The target is a bacterial addiction module toxin of the HicA family.

Target sequence: MSERLPSLTPKQVLKALTRKEAGFYIHHVSASGHRYLAHPDDPSIRVVIPFHTRELPRGTLHSILKQAKLSREEFLDLLRG

Starting antibody Fv, with each chain numbered sequentially: VH: EVKLEESGGGLVQPGGSMKLSCVASGFDFDLVFINWVRQSPEKGLEWVAEITGIGDDGVTYYAESVKGRFTISSDKSKRSVYLQMNNLRAEDTGIYFCSLKYDYSDYWGQGTLVTVSS VL: QAVVTQESALTTSPGETVTLTCRSSTGAVADGNYVNWVQEKPDHLFTGLIGGTSNRTPGVPARFSGSLIGDKAALTITGAQTDDEAIYFCALIWKRELVFGGGTKLTVL

The predicted pose of the binder on its target:
Amino acid sequence: MSERLPSLTPKQVLKALTRKEAGFYIHHVSASGHRYLAHPDDPSIRVVIPFHTRELPRGTLHSILKQAKLSREEFLDLLRG
Amino acid sequence: EVKLEESGGGLVQPGGSMKLSCVASGFDFDLVFINWVRQSPEKGLEWVAEITGIGDDGVTYYAESVKGRFTISSDKSKRSVYLQMNNLRAEDTGIYFCSLKYDYSDYWGQGTLVTVSS
Amino acid sequence: QAVVTQESALTTSPGETVTLTCRSSTGAVADGNYVNWVQEKPDHLFTGLIGGTSNRTPGVPARFSGSLIGDKAALTITGAQTDDEAIYFCALIWKRELVFGGGTKLTVL
Repeated sequence: MSERLPSLTPKQVLKALTRKEAGFYIHHVSASGHRYLAHPDDPSIRVVIPFHTRELPRGTLHSILKQAKLSREEFLDLLRG
Repeated sequence: EVKLEESGGGLVQPGGSMKLSCVASGFDFDLVFINWVRQSPEKGLEWVAEITGIGDDGVTYYAESVKGRFTISSDKSKRSVYLQMNNLRAEDTGIYFCSLKYDYSDYWGQGTLVTVSS
Repeated sequence: QAVVTQESALTTSPGETVTLTCRSSTGAVADGNYVNWVQEKPDHLFTGLIGGTSNRTPGVPARFSGSLIGDKAALTITGAQTDDEAIYFCALIWKRELVFGGGTKLTVL
């Protein structure tokens, strides 16, 4: 619990979630470029990642982790690879 | 106007290699994702590989039957997607199409024939 | 593993309404399966018709519509024309794989 989330871009979050260990996959890209992720092991998971180059607001990042059903610690492990 | 053009098919011996290309124009390459789909008399239409998130260094997925043998890749500067096929087998014979998805819209190329035969 | 099943063949007449169906062995077909419908005409000419259950690709005539009916996806051709004679495939996403049906040969007589 001692390690805080870093500032991250949508690309960095997408890369972490689509790693083999995490297993999320992109099933749709909207006309605005938003990436929609699902997970093969939990059909209730629906994750939306905005498409832009700037760092995500903190609230948006926390919402993404909630949608993905990931703890902060689980997500930090994915970032480290 | 959306245009898709596959190339690179031909005759190859089992165990050989081949690289297919798909050139896509008429869309923002960062907003599309592309599938390779093949058609054979025995299996009908069969999904082979997908590259999506091209603006995010490309996220790739493969059918189990080709995993480890085929590699999908892209080159944004050439507006191209490639399928490198290694260790080819007779069951890989078919017509290979690139299929481009933009939002809900679905576009197909004309196909390129791959024949794997002695 | 998902098996997608379509009628093997259907026959209709010009001006009639015909509905093709797409069933999944894994359960009811839903919007989350992102169902696509594709038309094949001679010499392996494929044209995407419908994506995401009901969204027509630009240029596709309005007589083609997609929907969910019961546990299946459906492609409806309202007012079939003779050049609608073709093979129609559905495809859906199951666990990150795109799974195609066997295709329905539509004859228009």

All structures and outcomes here are computed: a prediction, not an assay, decides how each design ranks.

Design 1 combines VH Y104S with VL R96K and ranks far lower than the starting antibody, which remains the reference. In that reference, VH Tyr104 in CDR-H3 rests against target His28, while VL Arg96 in CDR-L3 lies against target Tyr25 and hydrogen-bonds to it through the backbone. The variant has no reliably predicted pose. Serine probably cannot replace the broad surface of an aromatic ring, but either substitution could be responsible.

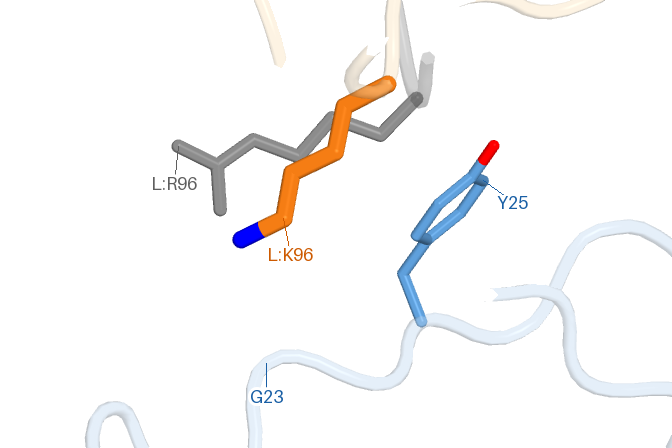
VL R96K near target Gly23 and Tyr25, with the old side chain in gray, the new one in orange and target residues in blue. Each close-up shows one of several predicted models, with close polar atoms joined by dashes; the text counts only contacts that most of the models share.

Design 2 carries VH F33Y/D103S, and predicted binding is reduced. In CDR-H1, VH Tyr33 reaches target His27 and His28 as well as Val29, which the phenylalanine already touches. In CDR-H3, VH Ser103 gives up the aspartate's hydrogen bond to target His28 and forms one between its own backbone and that of Val29. The lost histidine bond may outweigh the added contacts, although the two substitutions cannot be separated here.

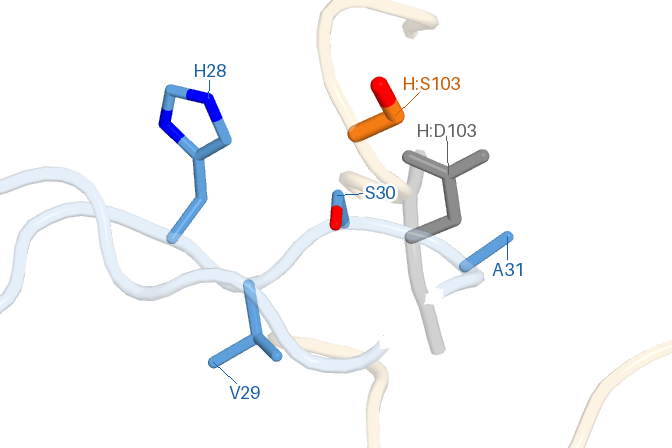
VH D103S beside target His28, Val29, Ser30 and Ala31.

With VH L31K, design 3 ranks about level with the reference and is not kept. This CDR-H1 leucine touches target Phe51, whereas the lysine lies along Val29 and Ala31 and hydrogen-bonds to the Ala31 backbone. The antibody shifts, bringing VH Ile54 onto target Ile26 and Val29 while VH Asp30 loses its backbone hydrogen bond to target Arg35. The gains and losses appear to cancel.

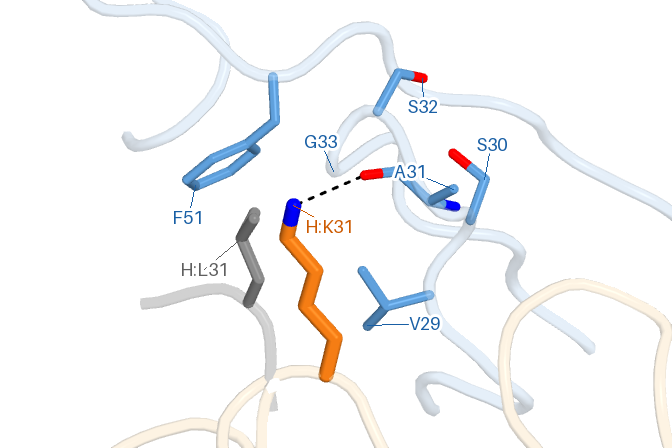
VH L31K with the target stretch from Val29 to Gly33 and target Phe51.

Design 4 pairs VH Y104F with VL Y34G and underperforms badly in silico. In the reference, both tyrosines contact target His28, and VL Tyr34 in CDR-L1 also covers target His27. The variant cannot be placed on the target with confidence. Phenylalanine removes only a hydroxyl while glycine removes a whole side chain, so the VL substitution is the likelier cause, though it is not tested alone.

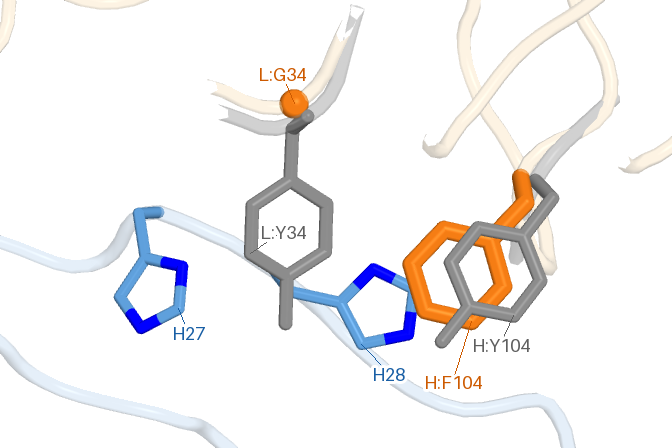
VH Y104F and VL Y34G near target His27 and His28, with the variant laid onto the earlier design's pose.

Design 5 introduces VH D57W/D106T and ranks higher, becoming the new reference. VH Asp57 in CDR-H2 only grazes target Lys11, but the tryptophan spreads across Lys11, Leu14 and Lys15 on a target helix. A large ring suits the leucine and the hydrocarbon stems of the lysines. VH position 106 has no lasting target contact before or after, yet VH Lys101 in the same CDR-H3 loop gains a hydrogen bond to the backbone of target His27. The threonine may therefore help indirectly, and the credit belongs to the pair.

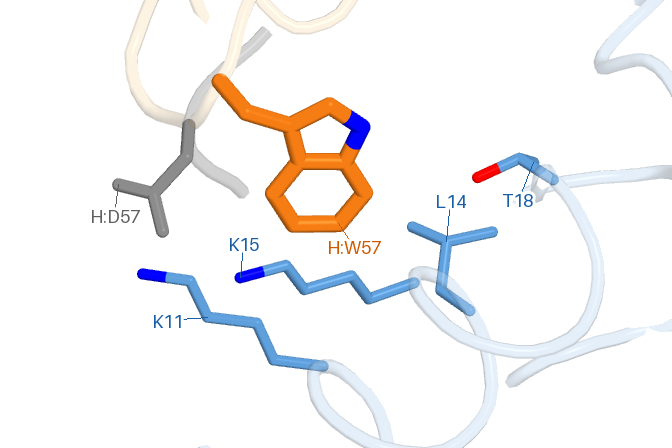
VH D57W beside target Lys11, Leu14, Lys15 and Thr18.

For design 6, VH D103Y, the predicted effect is strongly negative. The aspartate hydrogen-bonds to target His28 in the reference, and with tyrosine in its place no dependable pose emerges. A plausible reading is that the bulky ring both removes that bond and crowds CDR-H3 against the target.

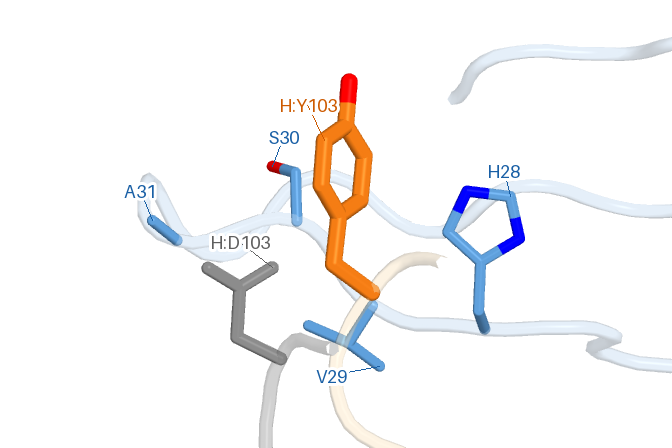
VH D103Y with target residues His28 through Ala31.

Design 7 makes VH Y104L, and predicted binding is essentially unchanged, so the reference keeps its tyrosine. Leucine still sits against target His28, suggesting that a sizeable nonpolar side chain can stand in for the ring in this setting. Elsewhere, VH Lys101 and VL Ile93 settle against target His27, while losses include the salt bridge from VH Asp56 to target Lys11.

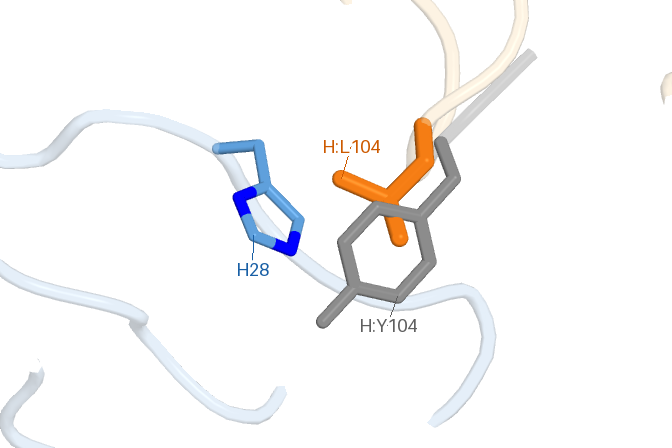
VH Y104L next to target His28, with the old binder laid onto the new pose.

Design 8 joins VH L31I to VL G32S and ranks about the same, so neither is carried forward. Where the leucine now only brushes the target, VH Ile31 makes steady contact with target Gly33 and Phe51. VL position 32 in CDR-L1 has no consistent target contact with either residue. The extra packing may be offset by VH Trp57 leaving target Lys15 and VH Lys101 losing its bond to target His27.

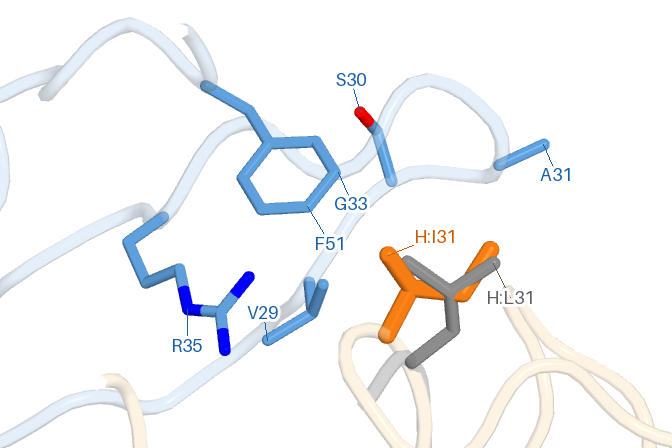
VH L31I among target Val29, Ser30, Ala31, Gly33, Arg35 and Phe51.

In design 9, VH D56L sharply reduces predicted binding. This CDR-H2 aspartate forms salt bridges with target Lys11 and Arg35. Leucine is similarly branched but uncharged, and it makes only glancing contact with Arg35. The pose shifts, separating VH Thr52 from target Ile26 and VH Trp57 from target Leu14. The negative charge seems to hold the loop where its neighbours can pack.

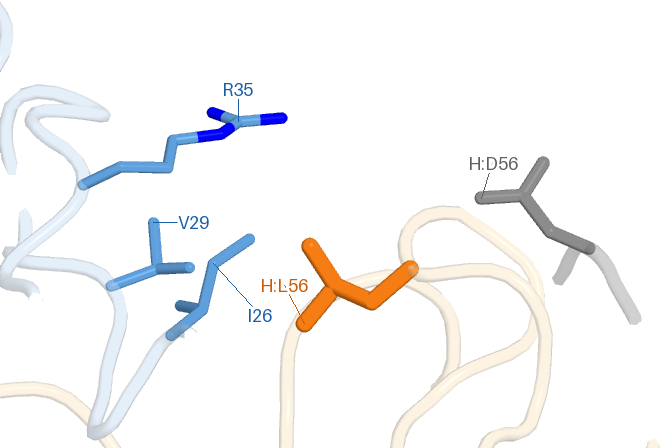
VH D56L near target Ile26, Val29 and Arg35, with the old binder laid onto the new pose.

Design 10, VH F33M, outperforms the reference in silico and replaces it. The phenylalanine touches the target strand from Ile26 through Val29. Methionine retains His27, His28 and Val29 and adds no new partner, so the contacts alone do not explain the gain. Its flexible side chain may simply fit the strand more comfortably than a rigid ring does.

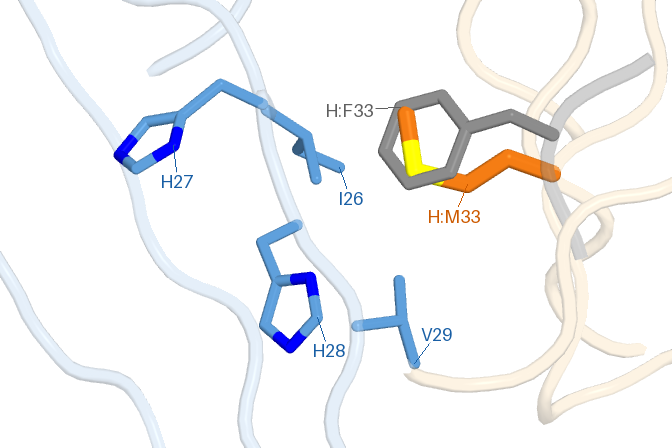
VH F33M alongside target Ile26, His27, His28 and Val29.

Design 11 changes CDR-H3 with VH K101N/Y104R and ranks far worse. VH Lys101 hydrogen-bonds to target His28 in the reference, while the shorter asparagine scarcely reaches target Val29. VH Arg104 still lies against His28, but that histidine also loses its hydrogen bond with VH Asp103 and its contact with VH Met33. The pair appears to disrupt the network around the histidine, with each substitution's share unknown.

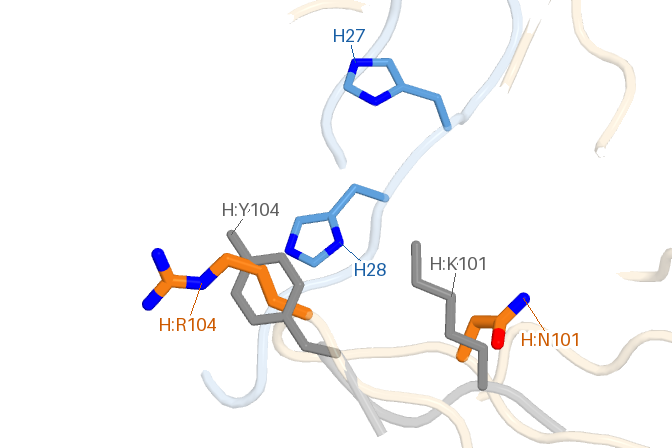
VH K101N/Y104R beside target His27 and His28.

Design 12 makes VH T52I, and predicted binding is improved, so it becomes the reference. Both residues at this CDR-H2 position contact target Ile26. Isoleucine keeps threonine's branching near the backbone but replaces the hydroxyl with a larger hydrocarbon group, probably a better match for a nonpolar partner. VH Tyr102 also gains contact with target Ala31.

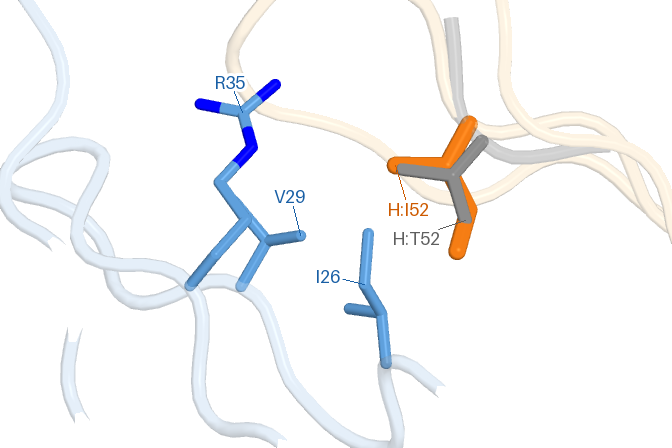
VH T52I with target Ile26, Val29 and Arg35.

Design 13 restores the original aspartate with VH W57D. The predicted effect is neutral, and the reference retains tryptophan. Packing across target Lys11, Leu14 and Lys15 gives way to salt bridges with both lysines, while VH Asp56 loses its own bridge to Lys11. The helix apparently accepts either a ring against its nonpolar parts or an acid near its charges, which is further reason not to credit design 5 to tryptophan alone.

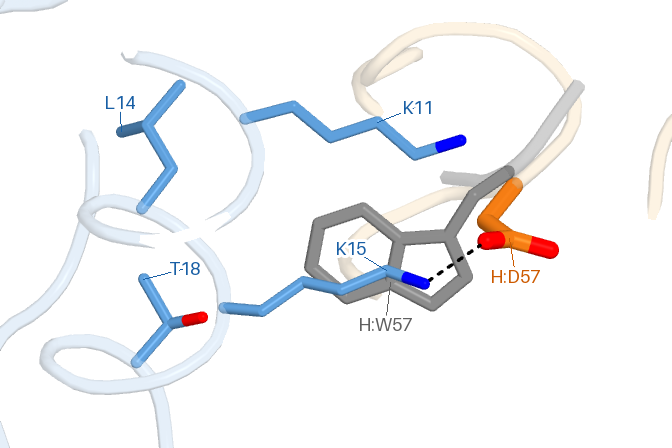
VH W57D beside target Lys11, Leu14, Lys15 and Thr18.

With VH D103H, design 14 ranks lower. The new histidine keeps a hydrogen bond to target His28 and contact with Ala31, and it adds contact with Ser30 and a bond to the Ala31 backbone. These contacts do not account for the decline. Taken with the serine and tyrosine designs, the result suggests that this position favors aspartate's combination of small size and negative charge.

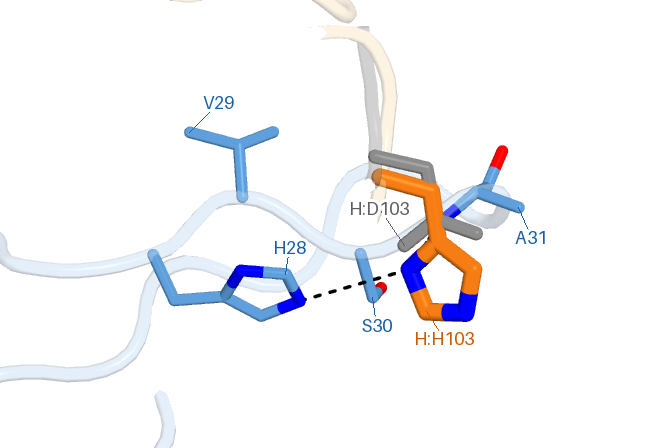
VH D103H near target His28, Val29, Ser30 and Ala31.

Design 15, VL Y34H, leaves predicted binding about where it was and is not adopted. Like the tyrosine, the histidine hydrogen-bonds to target His27 and rests against both His27 and His28. A smaller ring with a polar group seems able to do the same work.

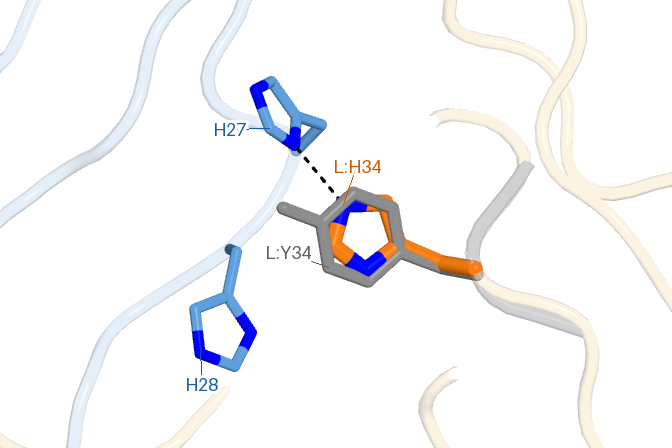
VL Y34H with target His27 and His28.

Design 16 combines VH W57D/Y104L and ranks far below the reference. VH Leu104 still touches target His28, but VH Asp57 now only skims target Lys11, without the salt bridges seen in design 13. VH Gly53 loses its backbone hydrogen bond to target Arg35, and VH Ile54 leaves target Lys11 and Leu14. Each substitution is neutral alone, although Y104L is tested singly only on an earlier reference. The interface may be able to adjust to losing either aromatic side chain but not both.

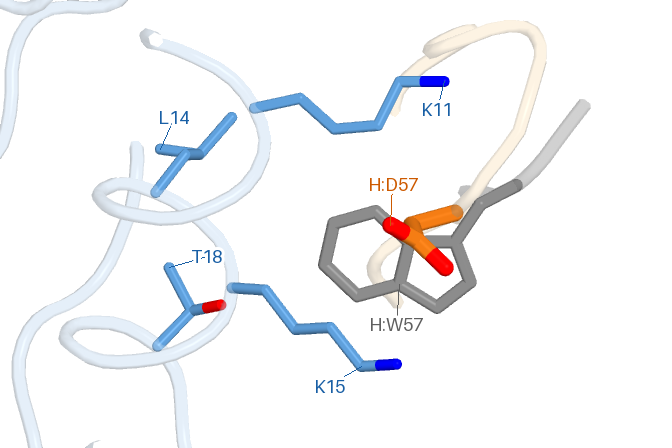
VH W57D shown with target Lys11, Leu14, Lys15 and Thr18.

For design 17, VL I93L, the ranking hardly moves and the reference stands. Either isomer at this CDR-L3 position lies against target His27, so the exact branching seems to matter little. VH Lys101 loses its hydrogen bond to target His28 without a clear penalty, suggesting that this bond alone does not explain design 11.

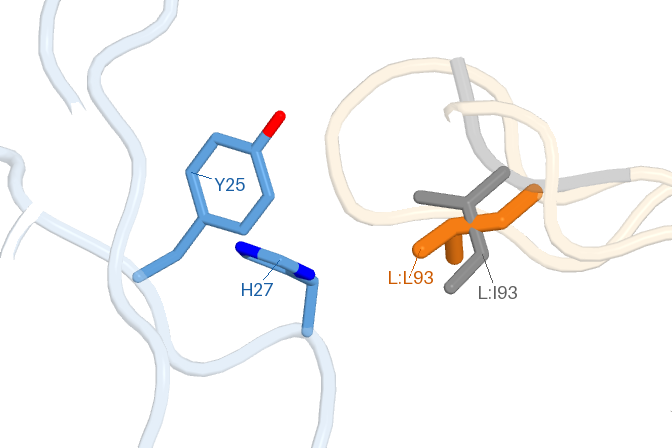
VL I93L near target Tyr25 and His27.

Design 18 pairs VH G55E with VL R96Q and performs on a par with the reference in silico, so neither is retained. The CDR-H2 glutamate forms a salt bridge with target Lys11 where glycine has no stable contact, and VL Gln96 leans on target Tyr25 as arginine does. The new bridge may add little because exposed charges are already well solvated, or the two substitutions may offset each other.

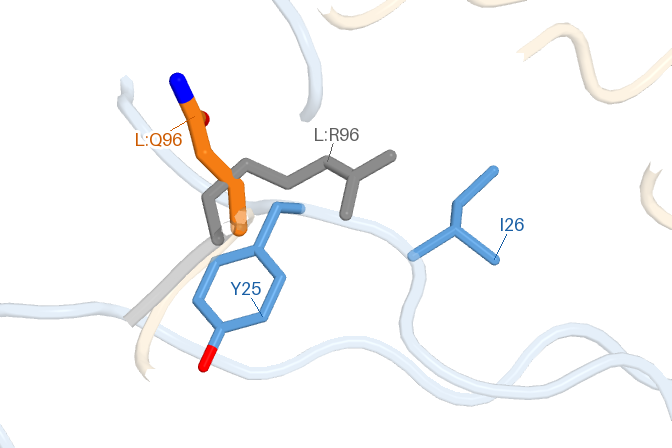
VL R96Q beside target Tyr25 and Ile26.

The best overall is design 12, which carries VH F33M/T52I/D57W/D106T and an unchanged VL. It ranks far higher than the starting antibody, and its interface is predicted with confidence.

Final sequence: VH: EVKLEESGGGLVQPGGSMKLSCVASGFDFDLVMINWVRQSPEKGLEWVAEIIGIGDWGVTYYAESVKGRFTISSDKSKRSVYLQMNNLRAEDTGIYFCSLKYDYSTYWGQGTLVTVSS VL: QAVVTQESALTTSPGETVTLTCRSSTGAVADGNYVNWVQEKPDHLFTGLIGGTSNRTPGVPARFSGSLIGDKAALTITGAQTDDEAIYFCALIWKRELVFGGGTKLTVL

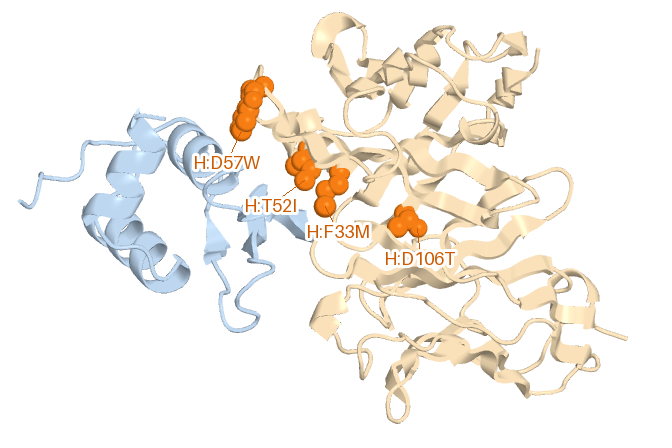
The whole final complex, with the target in pale blue, the antibody in pale orange and side chains that differ from the start as orange spheres.

The predictions favor a binder that grips the target strand from Tyr25 to Val29 together with the nearby helix. Along the strand, they prefer isoleucine at VH 52 against target Ile26 and methionine at VH 33 across target His27, His28 and Val29. Target His28 is best served by a hydrogen bond from aspartate at VH 103, with a substantial side chain at VH 104, where tyrosine is the safer choice. VL 34 accepts tyrosine or histidine against the target histidines, and VL 93 accepts isoleucine or leucine.

Toward the helix and target Arg35, the predictions favor a negative charge at VH 56, with VH Ile54 and Trp57 packing against target Lys11 and Leu14. Aspartate can serve at VH 57 while VH Tyr104 is present, and VH 31 tolerates varied side chains. The changes to avoid are making VH Asp56 nonpolar, replacing VH Asp103, and altering several partners of target His28 at once. Extra contacts do not reliably improve predicted binding, and substitutions that are neutral separately need to be checked again together.